Design review of a minibinder against a HemS/ChuX domain protein

The starting design was a 70-residue minibinder, modelled with two of its strands paired against strands of the target, a haemin-degrading HemS/ChuX domain-containing protein from Nitrososphaerota.

Target sequence: MNNDLNISSAVDLFAEILSQENILLSVNSGSGICEARLEKGLPFRIREKWATIGDESGPWHIHLNMEEIKEARFVKEARSDGRQSYSIRFFDSKGNLAMRANFIGLYGSNGNLIKDKIDRYDEIYRKFGSKDSLLLKGND

Starting design: DDDDEWRDGRVYVYFRSPGNTVFVAPLIPVRFRVDRDDPDFPDELVIVFDNVEIRFSLRSGLSFRVVEDR

Folding the sequences together gives this model.
Amino acid sequence: MNNDLNISSAVDLFAEILSQENILLSVNSGSGICEARLEKGLPFRIREKWATIGDESGPWHIHLNMEEIKEARFVKEARSDGRQSYSIRFFDSKGNLAMRANFIGLYGSNGNLIKDKIDRYDEIYRKFGSKDSLLLKGND
Amino acid sequence: DDDDEWRDGRVYVYFRSPGNTVFVAPLIPVRFRVDRDDPDFPDELVIVFDNVEIRFSLRSGLSFRVVEDR
């Protein structure tokens, strides 16, 4: 995969996210919460309709049915403490949140956003759509 | 009924390694099982959250707790 291509698929978006440092990856649904705090990127592979996040020979990994992922939303929200939350949220066909990726470690010791980190989020946003949400097609 | 049987329960996991911290805190019972069939990666705890399957290697010294409802 080449990250400088004009790419709109869910597979390429996930690969871009999982190449980043300091990601809080979470599965958040009516069934519960699974969170993984990742200081460095993880391997990402897809075979047909199934994505593997993480190393299959390692201590843990996630299998995700990519056919069930229908929408990705790029979300910037002001928190009650005045800080910004930068996330990418993936929704299934029922509109339920299937997975969320938060860009963390965004503030320096001076309390300001670290420019390089927000520039990476904004670059991903521009590559995959300049809107609040993106309708995703399965990888054909 | 003794083989790789799916069960329902609240499965709690906390796992820490260099660069990674993973935890599972279900709100309701979820499907889970121990997968012993893979000759290369035996004894994995498999947990299903809707469209996501999470696998943890028990060989890594993982501690987990299950509260089953019937």
């Amino acid at each position: 995969m080449n990250n400088d291509l004009n790419i709109s698929s869910a597979v390429d978006l996930f690969a871009e996210i999982l190449s980043q440092e300091n990601i809080l990856l979470s599965v958040n649904s009516g069934s519960g919460i699974c969170e993984a705090r990742l200081e460095k990127g993880l391997p990402f592979r897809i075979r047909e309709k199934w994505a593997t996040i993480g190393d299959e020979s390692g201590p843990w990994h996630i299998h995700l049915n990519m056919e069930e992922i229908k929408e990705a939303r790029f979300v910037k929200e002001a928190r009650s403490d005045g800080r910004q939350s930068y996330s990418i949220r993936f929704f299934d066909s029922k509109g339920n949140l299937a997975m969320r990726a938060n860009f963390i470690g965004l503030y320096g010791s001076n309390g300001n956003l670290i420019k390089d980190k927000i520039d990476r989020y904004d670059e991903i946003y521009r590559k995959f759509g300049s809107k609040d949400s993106l309708l995703l097609k399965g990888n054909d | 009924d003794d083989d790789d049987e799916w069960r329902d329960g609240r499965v709690y996991v906390y796992f820490r390694s260099p660069g990674n911290t993973v935890f599972v805190a279900p709100l309701i019972p979820v499907r889970f099982r121990v997968d012993r069939d893979d000759p290369d990666f035996p004894d994995e705890l498999v947990i299903v959250f809707d469209n996501v399957e999470i696998r943890f290697s028990l060989r890594s010294g993982l501690s987990f707790r299950v509260v089953e409802d019937r």

All structures and outcomes here were computed predictions, with no experimental check.

The binder's second strand ran along target Ser31 to Arg37, and its fifth strand along target Pro59 to His63, both held by backbone hydrogen bonds. Binder Phe15, Val22 and Phe56 gathered around target Trp60, while binder Phe49 and Val52 covered target Val27. Each step applied one or two swaps to the best design so far, called the current lead.

The first step combined E44N and R55E. Binder Glu44 had grazed target Glu56 and His61, and binder Arg55 had lain against His61, pairing with its backbone. With these swaps, predicted binding got worse. Glu55 kept the pairing and hydrogen-bonded to target His61 and His63, while binder Glu53 lost its side-chain bond to His63. The two glutamates may have competed, though neither swap was isolated.

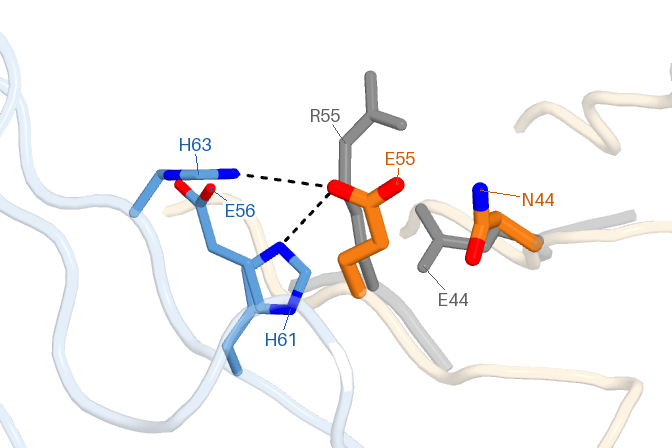
R55E and E44N near target Glu56, His61 and His63, with old side chains gray, new ones orange and target residues blue. Here and below, any dashes link polar atoms that lie close in one sampled model; a bond that most other predictions lack is treated as absent in the text.

F15E replaced a first-strand ring that rested on target Pro59 and Trp60. Predicted affinity stood far below that of the current lead. No reliable pose emerged, plausibly because a charged group is a poor cover for two largely nonpolar rings.

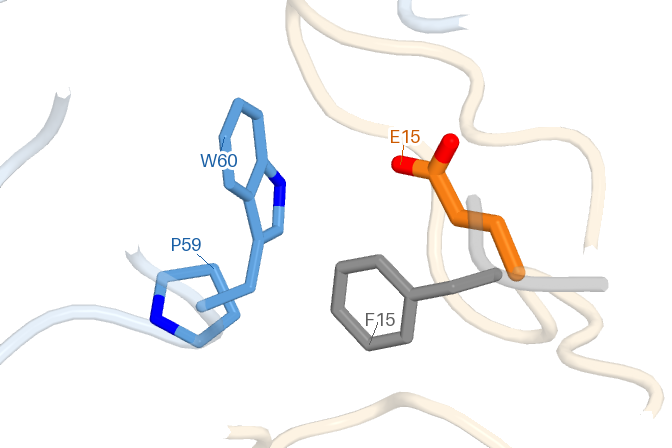
F15E beside target Pro59 and Trp60.

Next came L27Q with E44N. Binder Leu27 had touched target Gly32 and paired with the Ser31 backbone, while binder Glu44 lay at the margin. The pair likely disfavored complex formation. The binder could not be placed with confidence, and the cost of losing a hydrophobic side chain could not be separated from that of losing a charge.

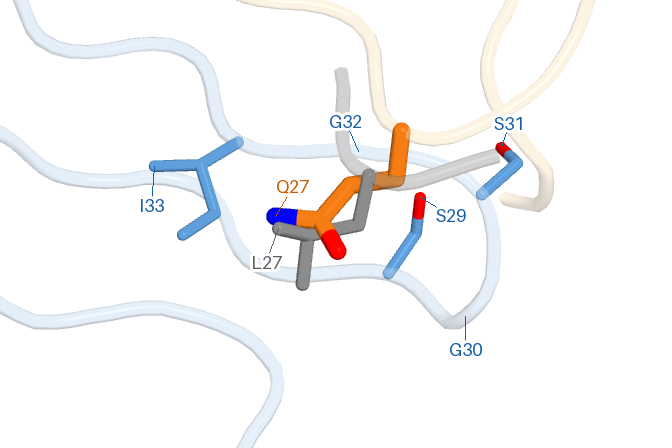
L27Q beside target Ser29 to Ile33.

P26D was then paired with R55E. Binder Pro26, in the second strand, had brushed target Ser31, Gly32 and Ile33, and binder Arg55 had rested on target His61. Carrying both swaps, the binder was improved in predicted binding and became the current lead. Asp26 only skimmed Ile33, and Glu55 kept the His61 contacts.

The larger changes lay elsewhere. Binder Ser17 and Thr21 replaced Gly19 in bonding to target Glu39, and Thr21 settled against target Leu38. Binder Val22 left target Trp60 and took over from Thr21 in pairing with target Arg37. Proline lacks a backbone NH, so its removal may have let the strand shift register, although neither swap could be credited alone.

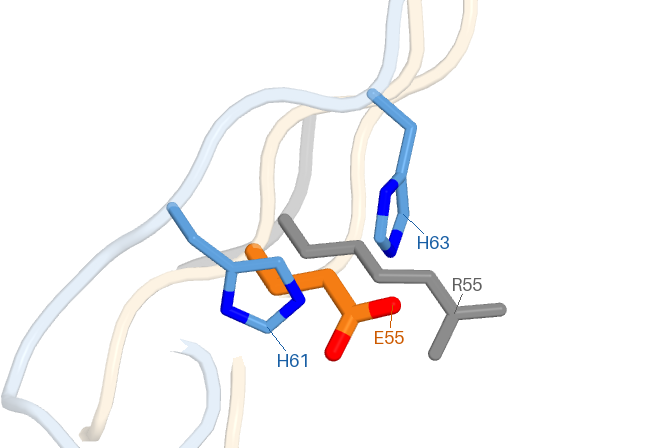
R55E beside target His61 and His63.

V22R and S57R followed together. Binder Val22 had paired with the backbone of target Arg37, and binder Ser57 had both paired with and leaned on target Pro59. The predicted effect was strongly unfavorable. No dependable pose remained to show whether one long, positive side chain or both had disturbed the strand pairing.

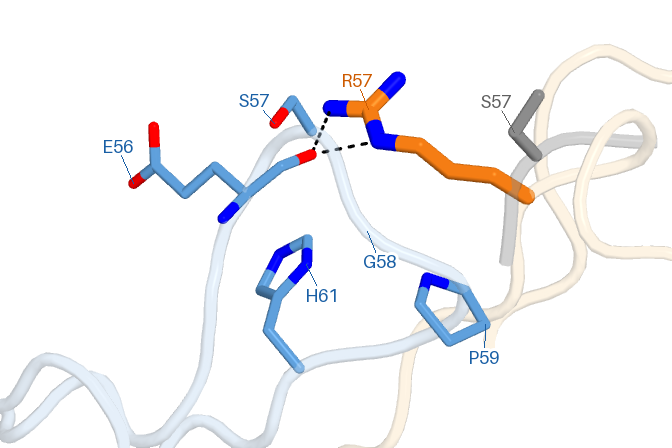
S57R beside target Glu56 to Pro59 and His61.

V22R was then tried alone, at the position paired with target Arg37. When it came to this swap, modelled binding got much worse. The pose was uncertain, but repulsion between the two arginines was a reasonable explanation.

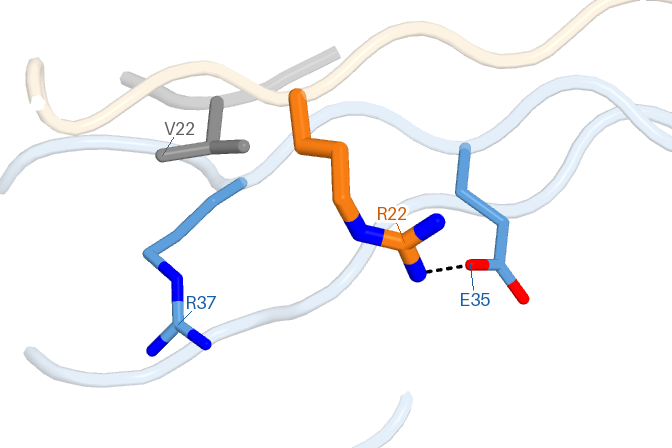
V22R beside target Glu35 and Arg37.

The next step joined D50F and V52L. Binder Asp50, in a loop, had lightly touched target Asn28 to Gly30, and binder Val52 had sat against target Val27. Computed affinity fell far below the current lead's, with no trustworthy pose. Added bulk may have crowded this corner, though either swap could have been responsible.

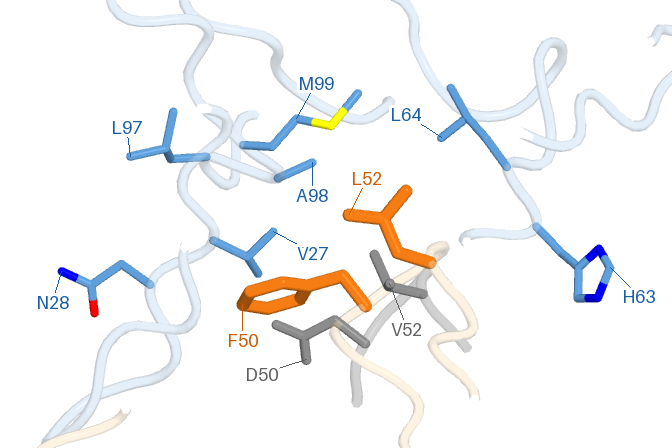
V52L and D50F near target Val27, Asn28, His63 and Leu64.

S57R by itself changed the fifth-strand serine that lay against target Pro59. It was predicted to disfavor complex formation strongly. The binder found no clear placement, suggesting that arginine did not fit where the backbones ran so close.

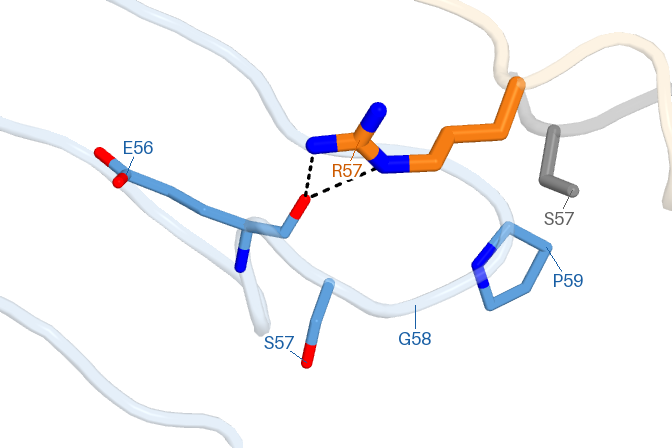
S57R beside target Glu56 to Pro59.

D26Y and I54Y came together. Binder Asp26 had skimmed target Ile33, and binder Ile54 had nestled against target Ile62. With two tyrosines, the binder was severely impaired in predicted binding. Its pose was unresolved. A large ring may have overfilled the isoleucine's space, but the individual effects remained unknown.

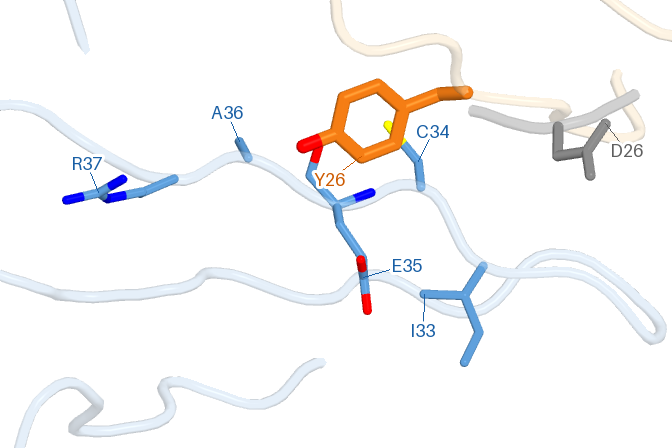
D26Y, laid onto the earlier design's pose, beside target Ile33 to Arg37.

F49G removed a fourth-strand ring that covered target Val27, Ser29 and Cys34. The swap was computed to be highly unfavorable, and gave no reliable pose. Glycine probably both uncovered this patch and loosened the binder's own strand.

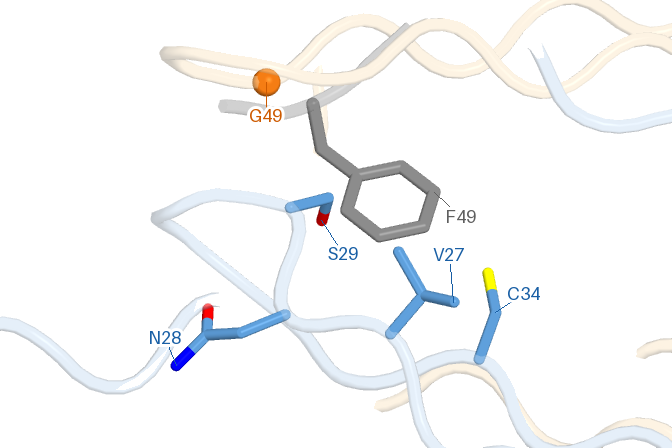
F49G beside target Val27, Asn28, Ser29 and Cys34.

S60T added a methyl group to a binder loop residue that only just reached target Pro59. Here, predicted binding got much worse. No firm pose emerged, and that faint contact did not explain so large a loss.

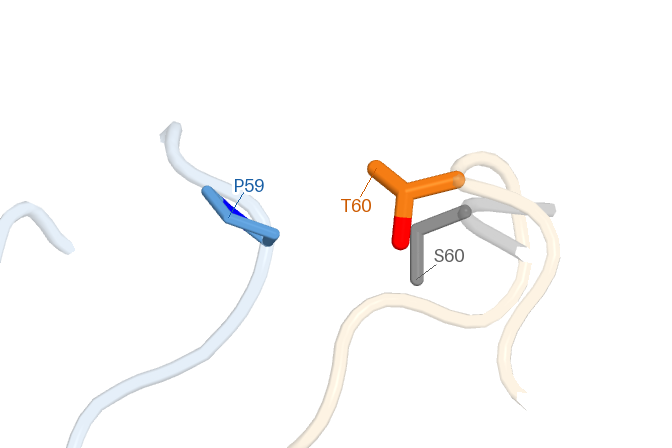
S60T beside target Pro59.

L27F altered a second-strand leucine that had no persistent target contact in the current lead. Expected affinity stood far below that lead's. The placement was uncertain, so crowding of the strand by the rigid ring was only a guess.

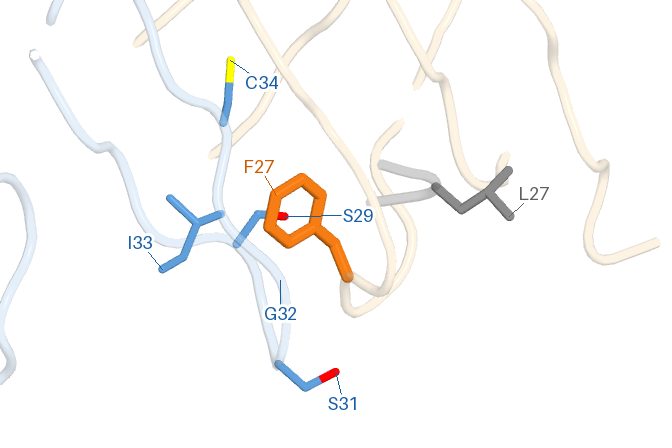
L27F, laid onto the earlier design's pose, near target Ser31 to Cys34.

I28N changed a binder loop residue that lay on target Ser29, Gly32 and Ile33. The swap was predicted to favor complex formation, and it joined P26D and R55E in the current lead. The new asparagine hydrogen-bonded through its backbone to target Ser31, while binder Pro29 lost a bond to target Ser29. Binder Asp26 now paired with target Ile33, binder Leu27 leaned on that same residue, and binder Phe23 reached target Cys34. Asparagine tolerates turn shapes that isoleucine resists, which may have let the strand pair further along the target.

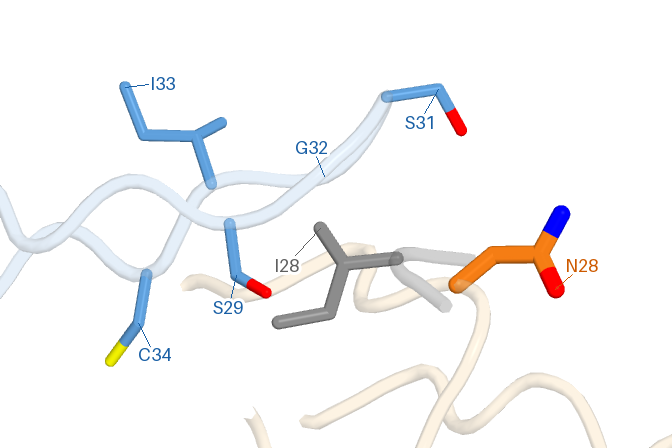
I28N beside target Ser29 and Ser31 to Cys34.

L27F was tried on this new lead, where the leucine touched target Ile33 and Cys34. Bearing phenylalanine, the binder was greatly impaired in modelled binding and had no dependable pose. Since this happened in both backgrounds, the ring's shape seemed a likelier cause than the loss of those particular contacts.

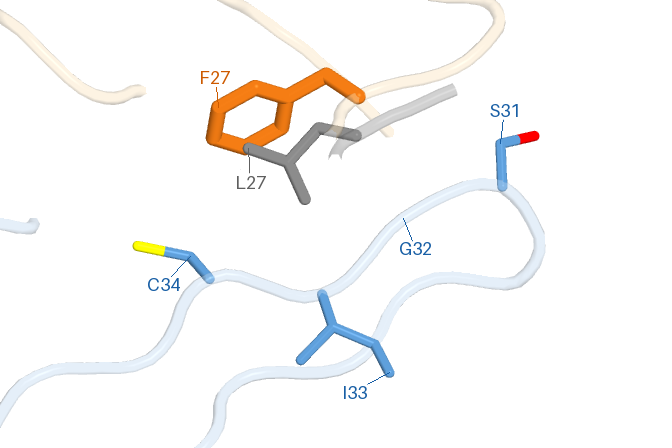
L27F beside target Ser31 to Cys34.

S57R also returned, with the binder's serine still paired against target Pro59. The prediction was again strongly unfavorable. The pose was once more unresolved, consistent with limited room at this end of the strand.

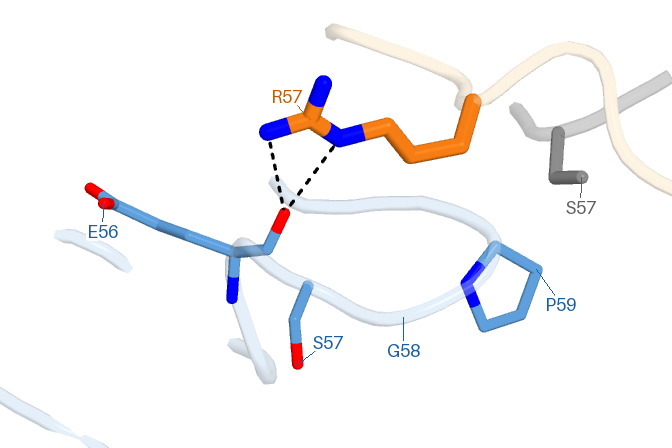
S57R near target Glu56 to Pro59.

F23L shrank a second-strand side chain seated among target Cys34, Ala36, Trp60 and Ile62. With this swap, computed binding got much worse. Leucine kept the other partners but missed Ile62, and binder Ser17 and Thr21 lost contacts around target Leu38 and Glu39. The full ring probably filled the hollow and steadied the neighboring turn.

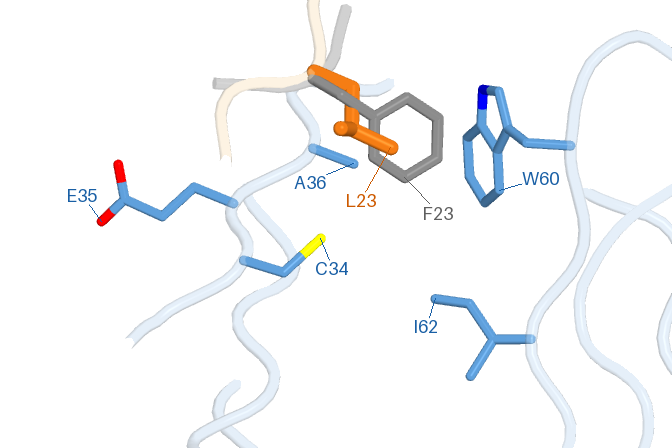
F23L among target Cys34, Ala36, Trp60 and Ile62.

V22R was applied to the same lead, where the valine still paired with target Arg37. Predicted affinity dropped far below the current lead's. The pairing survived, but Arg22 put its positive charge close to Arg37. Backbone bonds from binder Thr21 to target Glu39 and from binder Asn28 to target Ser31 disappeared, suggesting that repulsion unsettled both ends of the strand.

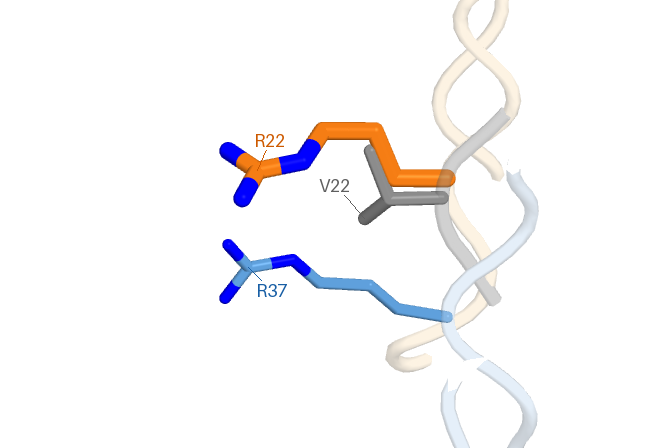
V22R beside target Arg37.

The best design overall carried P26D, I28N and R55E. It had a confidently modelled interface and was predicted to bind far better than the start.

Final design: DDDDEWRDGRVYVYFRSPGNTVFVADLNPVRFRVDRDDPDFPDELVIVFDNVEIEFSLRSGLSFRVVEDR

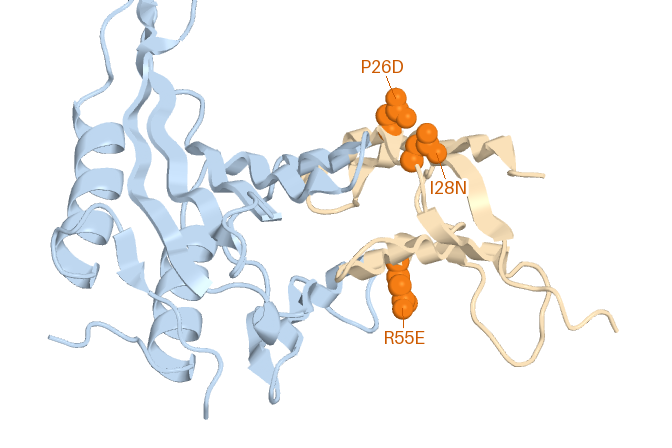
The whole final complex, with the target pale blue, the binder pale orange and the side chains changed by P26D, I28N and R55E as orange spheres.

The predictions favored a binder that paired backbones with two target edges. Binder Val22, Val24, Asp26 and Asn28 met target Arg37, Glu35, Ile33 and Ser31, while binder Asn51, Glu53, Glu55 and Ser57 met target Asn65, His63, His61 and Pro59. They also favored aromatic cover of the nonpolar surface, with binder Phe15 on target Pro59 and Trp60, binder Phe23 reaching target Ile62, and binder Phe49 over target Val27. Elsewhere on the binder, asparagine suited loop position 28, leucine suited 27, and serine suited 57 and 60. Support for Asp26 and Glu55, and for keeping the compact hydrophobic Val52 and Ile54, came only from paired swaps. The changes to avoid, on these predictions, were arginine at binder position 22 or 57, phenylalanine at 27, threonine at 60, and trading the rings at 15, 23 or 49 for smaller or charged residues.